# Shaping a nanobody against a cysteine proteinase inhibitor

How can a binder cover exposed aromatic rings while accommodating the mixed charges beside them? This site on the cysteine proteinase inhibitor of Dioscorea zingiberensis poses that problem. A helix bearing tyrosine and phenylalanine lies next to a tryptophan-rich loop and strand, with acidic and basic side chains along the rim.

Target sequence: MRVQNAHLVFIDVVKVTILPEVEGVIYYITLKASNFGVEQLYEAKVWVKDSTDYIELLDFHHVVDVLKDVETDKEKAHSNLVYFAKFAVKEYNREKNVDLVFVKVVDGRTEPVLDGKLYYITLEASNLGVVRSCEAIVWVKSSNIWPWLELVDFKPLLFSTPADK

Starting nanobody (VHH): QVQLVESGGGLVQAEGSLRLSCLVSGDRFEFASMGWYRQAPGKQREFVARIDLLDNTLYADSVRGRFTISKDNSKKTLYLQMGSLQPEDTAVYYCRLRSRGDYWGQGTQVTVSS

Backbone model:
Amino acid sequence: MRVQNAHLVFIDVVKVTILPEVEGVIYYITLKASNFGVEQLYEAKVWVKDSTDYIELLDFHHVVDVLKDVETDKEKAHSNLVYFAKFAVKEYNREKNVDLVFVKVVDGRTEPVLDGKLYYITLEASNLGVVRSCEAIVWVKSSNIWPWLELVDFKPLLFSTPADK
Amino acid sequence: QVQLVESGGGLVQAEGSLRLSCLVSGDRFEFASMGWYRQAPGKQREFVARIDLLDNTLYADSVRGRFTISKDNSKKTLYLQMGSLQPEDTAVYYCRLRSRGDYWGQGTQVTVSS
Repeated sequence: MRVQNAHLVFIDVVKVTILPEVEGVIYYITLKASNFGVEQLYEAKVWVKDSTDYIELLDFHHVVDVLKDVETDKEKAHSNLVYFAKFAVKEYNREKNVDLVFVKVVDGRTEPVLDGKLYYITLEASNLGVVRSCEAIVWVKSSNIWPWLELVDFKPLLFSTPADK
Repeated sequence: QVQLVESGGGLVQAEGSLRLSCLVSGDRFEFASMGWYRQAPGKQREFVARIDLLDNTLYADSVRGRFTISKDNSKKTLYLQMGSLQPEDTAVYYCRLRSRGDYWGQGTQVTVSS
């Protein structure tokens, strides 16, 4: 194996997973970088020692994602959106003392943030048999090995039909 | 009102097995990360195992391969199956649930005799 010059330009962090160790924390970071203008995925393994500002790169490699089942990945992503949407409805019901019934996810997107990800979810929920579109923002906090969910916002996108006249 | 109640501890001989249970009351079980810590006399509480809200598991190196964490959503119960137990596994074992709040059980004693 020959070592070659690389021209990596950082683009974005895709995922961070942390593992506690005896004297620190190991970070597994999936990131995007451009290598000579071509976007590629990389994985870094970084050890951060508790007692000092010592940081060590333990591993860094190009991620070749050519053998994954695309349908399986989409099914997993959709299942996660449904899971977070159900959380949003349940939490909204608890906060507002109401009984919305989750119907389905319409659409969703994610945004990486410093502490985890924000999920922007368009969902349908029913109230007394009337289906409404709702927008929810769910924060999946993952700065340590104990991720947890927070409902950041929940609002209807559509009001009741103006059937009264 | 979330409460965690551990059970299944006791006295067992070395190389034996135990299954710890953690019953969760309230409505936080479905969307939480859950796991186990332990504390031996005179030592700091240490991480044992965790199953996160997406069912990813993580184990301390000292228990990997011997302990298995799992949960039963219908029973709102978290489990720790402990096998090949050794005297150094003697400790009070605590259940933890992380949601918007951070909840701990009262602990259950596990004693492994030689």

All structures and binding outcomes here are computational predictions, and none has been measured. Numbering runs sequentially along each chain, without an antibody scheme. Each step makes substitutions in the parent sequence, meaning the best nanobody so far, mostly within its binding loops, CDR1, CDR2 and CDR3.

## Step 1: F31Y/R98Y

What happens with tyrosines in CDR1 and CDR3? By the model, F31Y/R98Y is far less likely to bind, and the parent sequence stays.

Binder F31 nestles among target Y83, K86, F87, K90 and L149, while binder R98 lies against target W146 and W148. The variant cannot be placed reliably. An added hydroxyl may fit poorly at 31, or a rigid ring at 98, but the effects cannot be separated.

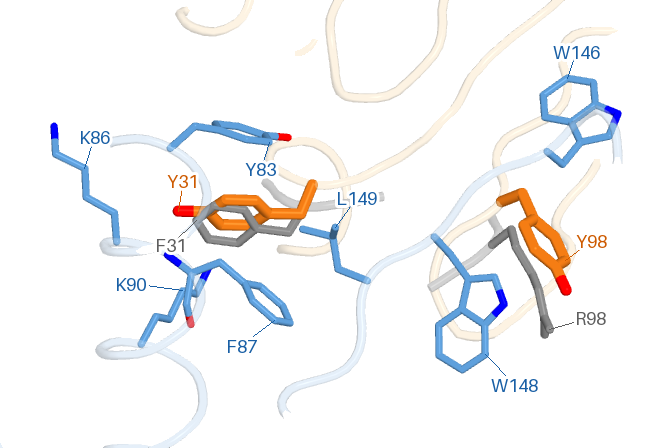
F31Y/R98Y with target Y83, K86, F87, K90, W146, W148 and L149, showing old side chains in gray, new ones in orange and target residues in blue. Throughout, dashed lines are the polar contacts of just the one model drawn; a bond that most other predictions lack is treated as absent in the text.

## Step 2: R28E/S33I

How does CDR1 take a charge reversal and a branched side chain? R28E/S33I makes predicted binding much less likely and is dropped.

Binder R28 forms a salt bridge with target E91, and binder S33 touches target W146 while hydrogen-bonding to the P147 backbone. No dependable complex emerges. Plausibly, glutamate repels E91, or isoleucine, which has no hydroxyl, crowds the target loop.

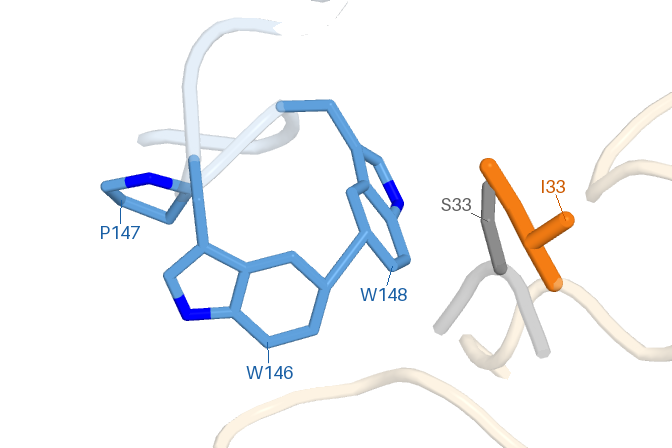
S33I beside target W146, P147 and W148.

## Step 3: F31Y/G35R

What if tyrosine at 31 comes with arginine at 35? The model finds F31Y/G35R far less likely to bind, so neither is kept.

Binder G35 only grazes target W146, and arginine would bring bulk and charge near that ring. Tyrosine again adds a polar group where binder F31 meets the target helix. With the variant's position uncertain, either could be responsible.

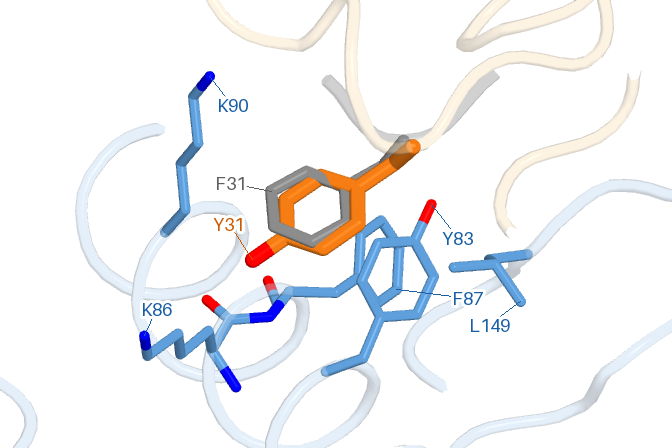
F31Y laid onto the earlier design's pose, with target Y83, K86, F87, K90 and L149.

## Step 4: S33D/L54Q

Does greater polarity suit CDR1 and CDR2? S33D/L54Q is much less likely to bind in the model and is set aside.

Binder L54 rests against target N80, Y83 and F84, a largely aromatic patch that glutamine may suit poorly. Aspartate at binder 33 would put a charge near the target P147 backbone. Both explanations are inferences, since the variant has no trustworthy placement.

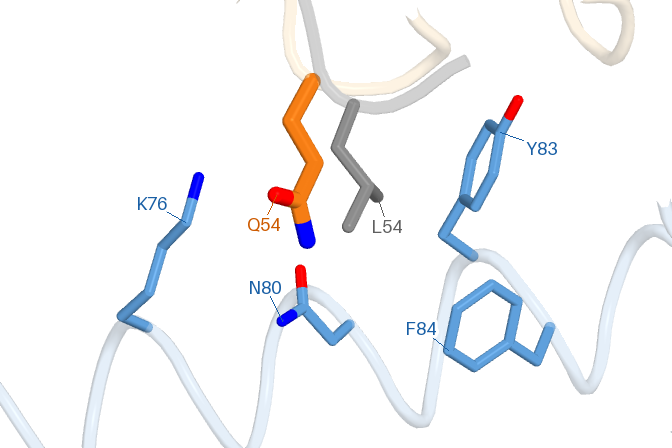
L54Q laid onto the earlier design's pose, with target K76, N80, Y83 and F84.

## Step 5: L53I/L54F

What about other hydrophobic shapes in CDR2? L53I/L54F is about as likely to bind as the parent sequence, by the model, and does not replace it.

Binder I53 keeps leucine's contacts with target Y83, P147, W148 and L149 but loses the backbone hydrogen bond to Y83. Binder F54 retains target F84 and trades N80 and Y83 for V140. This patch seems to tolerate some nonpolar reshaping.

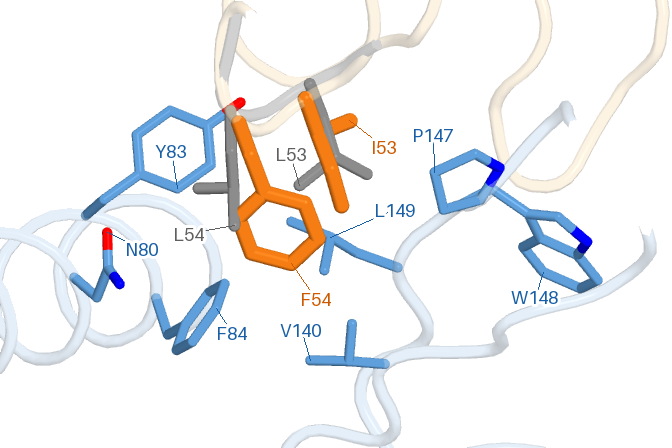
L53I/L54F with target N80, Y83, F84, V140, P147, W148 and L149.

## Step 6: L53F/R98Y

How do rings at 53 and 98 fare? With L53F/R98Y, modelled binding becomes less likely, and the parent sequence stands.

Binder F53 keeps leucine's contacts and adds target F84 and V140, while binder Y98 still meets target W146 and W148. Elsewhere, binder R28 loses its salt bridge to target E91, and framework F47 loses contact with target W146. The rings may gain local packing at the expense of the wider fit.

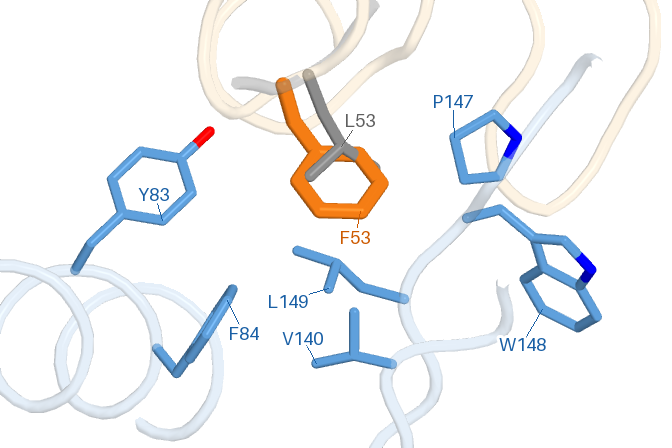
L53F among target Y83, F84, V140, P147, W148 and L149.

## Step 7: L53A/R100M

What follows from trimming 53 and neutralizing 100? L53A/R100M is predicted to be far less likely to bind and is discarded.

Binder L53 spans target Y83 and the stretch from P147 to L149, probably beyond alanine's reach. Binder R100 touches target W148 and forms salt bridges with E91 and E95, which methionine cannot make. The modelled complex is too uncertain to show which loss matters.

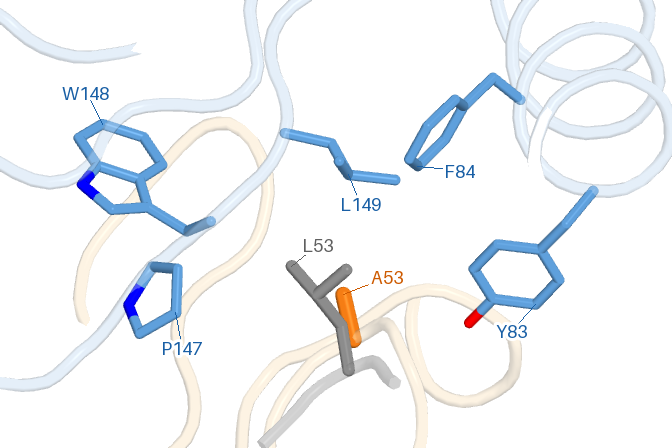
L53A with target Y83, F84, P147, W148 and L149.

## Step 8: F31M/G35M

Can methionines serve in CDR1? The model rates F31M/G35M much less likely to bind, leaving the parent sequence unchanged.

Methionine keeps binder position 31 hydrophobic but lacks the flat ring that lies against target Y83 and F87. At 35 it adds bulk near target W146. No reliable arrangement is found, and the result suggests that shape matters at one or both positions.

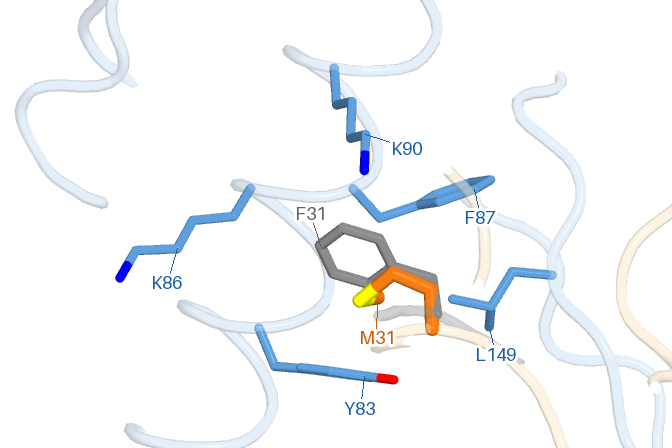
F31M laid onto the earlier design's pose, with target Y83, K86, F87, K90 and L149.

## Step 9: R28A/R96Y

What comes of replacing arginines in CDR1 and CDR3? R28A/R96Y is more likely to bind, by the model, and becomes the parent sequence.

Binder R28 pairs with target E91 but also presses against the like-charged R94, whereas A28 makes no lasting contact. Binder Y96 meets target W146 as arginine does, and a neutral ring may suit that tryptophan better. Meanwhile, binder R100 shifts its packing from target W148 to R94, and binder E30 loses its salt bridge to target K90. Reduced repulsion, aromatic packing or both could explain the gain.

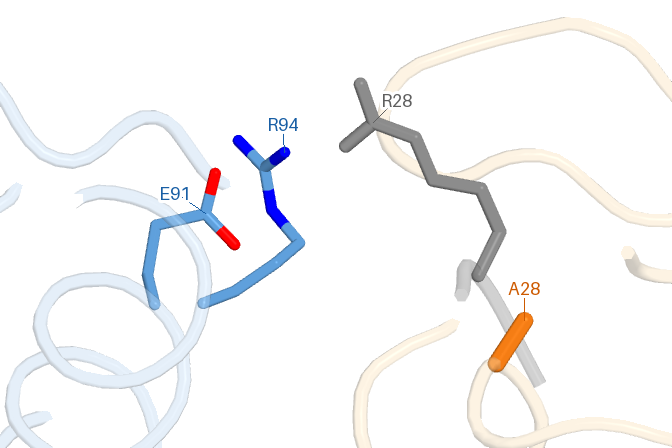
R28A beside target E91 and R94.

## Step 10: D27E/S33L

How do longer side chains at 27 and 33 behave? Predicted binding is far less likely with D27E/S33L, which is not carried forward.

Binder D27 touches target K90 and hydrogen-bonds to it through its own backbone, and glutamate preserves the charge. Leucine at binder 33 is the larger chemical change, removing a hydroxyl beside target W146 and P147. It is the likelier cause, though there is no firm structure to support this.

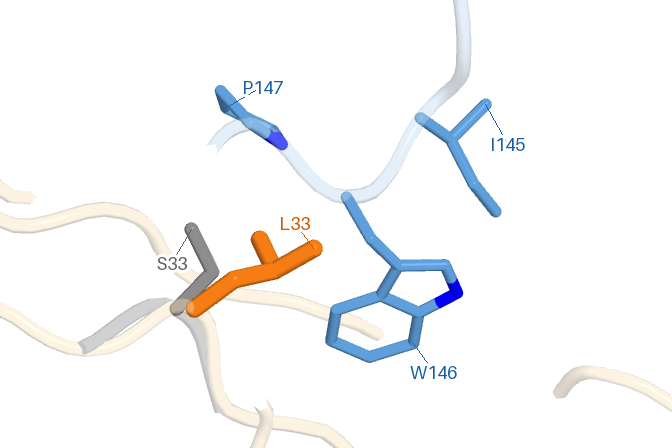
S33L laid onto the earlier design's pose, with target I145, W146 and P147.

## Step 11: F31L/S99G

What do leucine at 31 and glycine at 99 do? They leave the nanobody much less likely to bind in the model, so F31L/S99G is dropped.

Binder S99 only brushes target W148, whereas binder F31 sits closely against the target helix and L149. The variant's placement is unresolved. Leucine may underfill the ring's space, although glycine could also loosen CDR3.

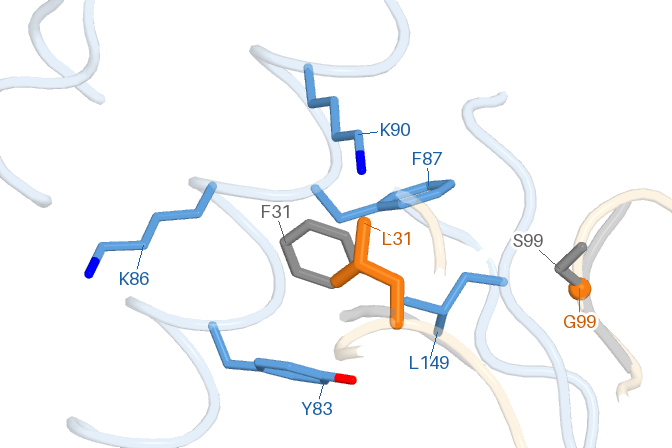
F31L/S99G laid onto the earlier design's pose, with target Y83, K86, F87, K90 and L149.

## Step 12: S99N/R100L

Do asparagine and leucine suit CDR3? By the model, S99N/R100L is far less likely to bind, and the parent sequence remains.

Binder R100 now pairs with target E91 while lying against R94. Leucine would remove the repulsion from R94 but also the salt bridge, and asparagine enlarges binder position 99 near target W148. Without a dependable complex, the cause stays open.

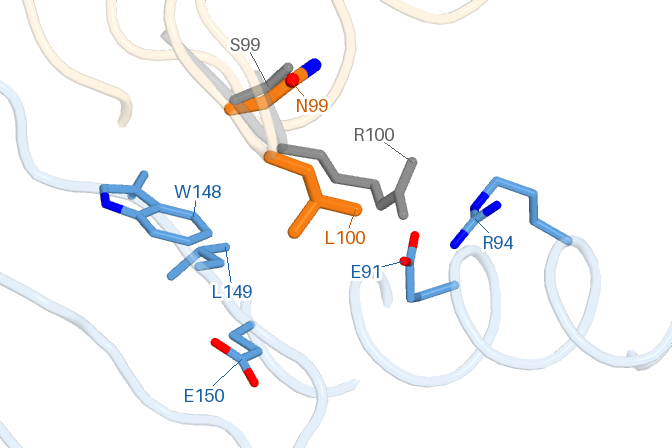
S99N/R100L laid onto the earlier design's pose, with target E91, R94, W148, L149 and E150.

## Step 13: R98Y/R100L

What if both remaining CDR3 arginines become neutral? R98Y/R100L comes out much less likely to bind in the prediction and is not kept.

Binder R98 lies along target W146 and W148, and binder R100 reaches target E91. The variant finds no convincing position. Positive groups can attract both aromatic faces and carboxylates, so the lost charge is a plausible explanation.

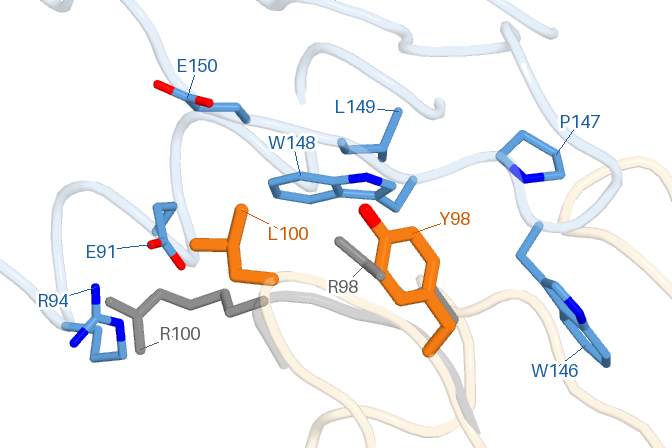
R98Y/R100L laid onto the earlier design's pose, with target E91, R94 and W146 through E150.

## Step 14: R50N/R98K

How do asparagine at 50 and lysine at 98 compare with arginine? The model makes R50N/R98K more likely to bind, and both substitutions join the parent sequence.

Binder N50, in CDR2, keeps the hydrogen bond to the target I145 backbone and the contact with W146. Binder K98 still lies against target W146 and W148, while binder R100 stops leaning on target R94. These contacts do not explain the gain, though smaller side chains may fit more easily around W146.

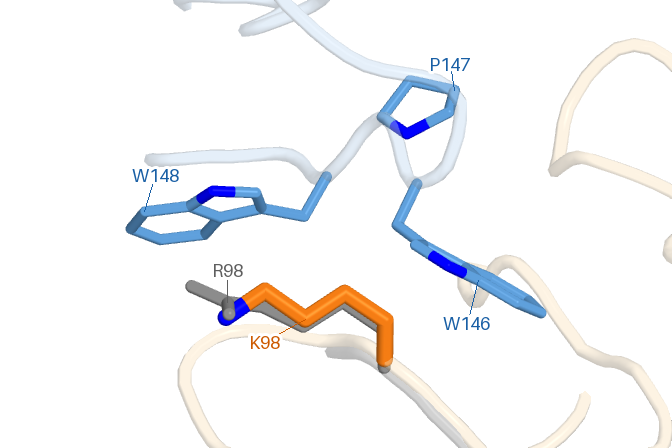
R98K beside target W146, P147 and W148.

## Step 15: L54V/R100M

What about valine at 54 with methionine at 100? L54V/R100M is far less likely to bind, by the model, and is set aside.

Binder L54 touches target Y83 and F84, which the shorter valine may miss. Binder R100 now simply rests on target W148, so any cost of methionine might involve cation attraction to that ring. The variant's own contacts cannot be established.

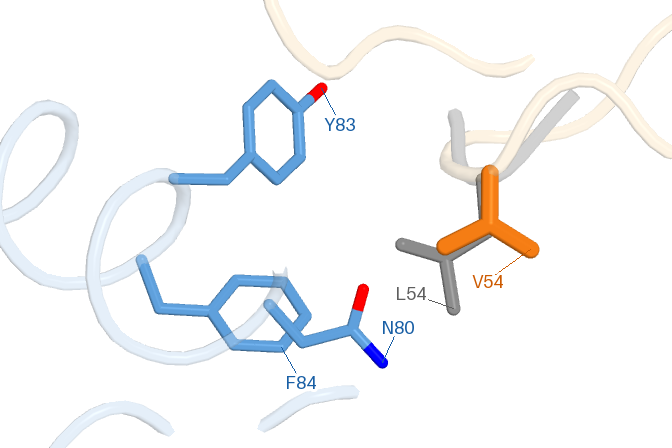
L54V laid onto the earlier design's pose, with target N80, Y83 and F84.

## Step 16: D52E/Y96N

What results from a longer acid at 52 and a small amide at 96? D52E/Y96N makes modelled binding much less likely, and the parent sequence is retained.

The nanobody shifts position. Binder residue 52 leaves target P147 for K15 and T17, hydrogen-bonding to T17, and binder L54 gains target N80. Binder N96 lacks tyrosine's contact with target W146, binder S33 loses W146 and P147, and framework Y37 loses its hydrogen bond to W146. The hold on the target loop appears to unravel, and either substitution could start this.

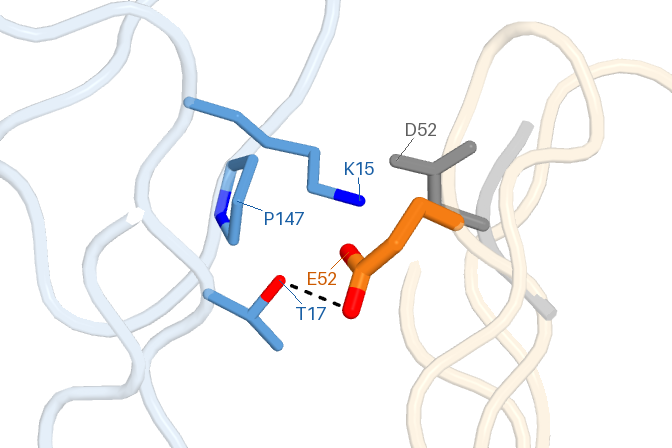
D52E with the old binder laid onto the new pose, showing target K15, T17 and P147.

## The resulting design

The best design carries R28A/R50N/R96Y/R98K, from steps 9 and 14. By the model, it is far more likely to bind than the starting nanobody, and its interface is predicted with confidence.

Final sequence: QVQLVESGGGLVQAEGSLRLSCLVSGDAFEFASMGWYRQAPGKQREFVANIDLLDNTLYADSVRGRFTISKDNSKKTLYLQMGSLQPEDTAVYYCYLKSRGDYWGQGTQVTVSS

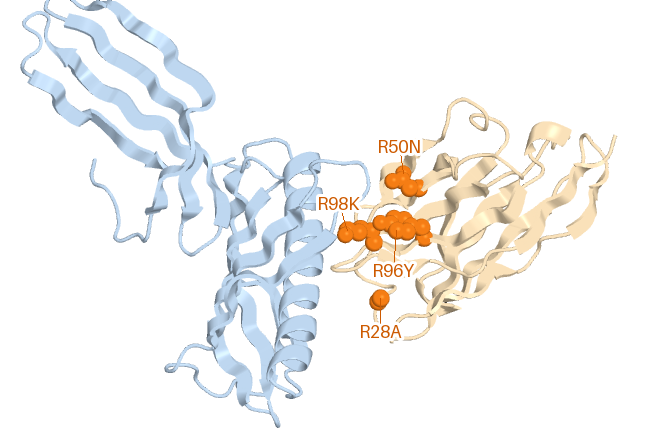
The whole final complex, with the target in pale blue, the binder in pale orange and side chains that differ from the start as orange spheres.

## What this target wants from a binder

The predictions favor enclosing target W146 with binder S33, N50, Y96 and K98, together with framework Y37 and F47. That means small hydrogen-bonding side chains at 33 and 50, aromatic rings at 37, 47 and 96, and a flexible cation at 98. Nearby, binder D52 meets target P147, binder L58 covers target I145, and binder R100 rests on target W148.

Along the target helix, they favor phenylalanine at binder 31 and hydrophobic residues of about leucine's size at 53 and 54, with phenylalanine tolerated at 54 alongside I53. Binder D27 adds a salt bridge to target K90, and the backbone of binder E30 hydrogen-bonds to target Y83. Binder position 28 can be small and neutral.

Because every substitution comes paired with another, the cautions are inferences. The predictions argue against replacing binder F31, adding bulk or charge at 33 or 35, shrinking 53 or 54, putting tyrosine at 98, or exchanging R100 for a neutral hydrophobic residue.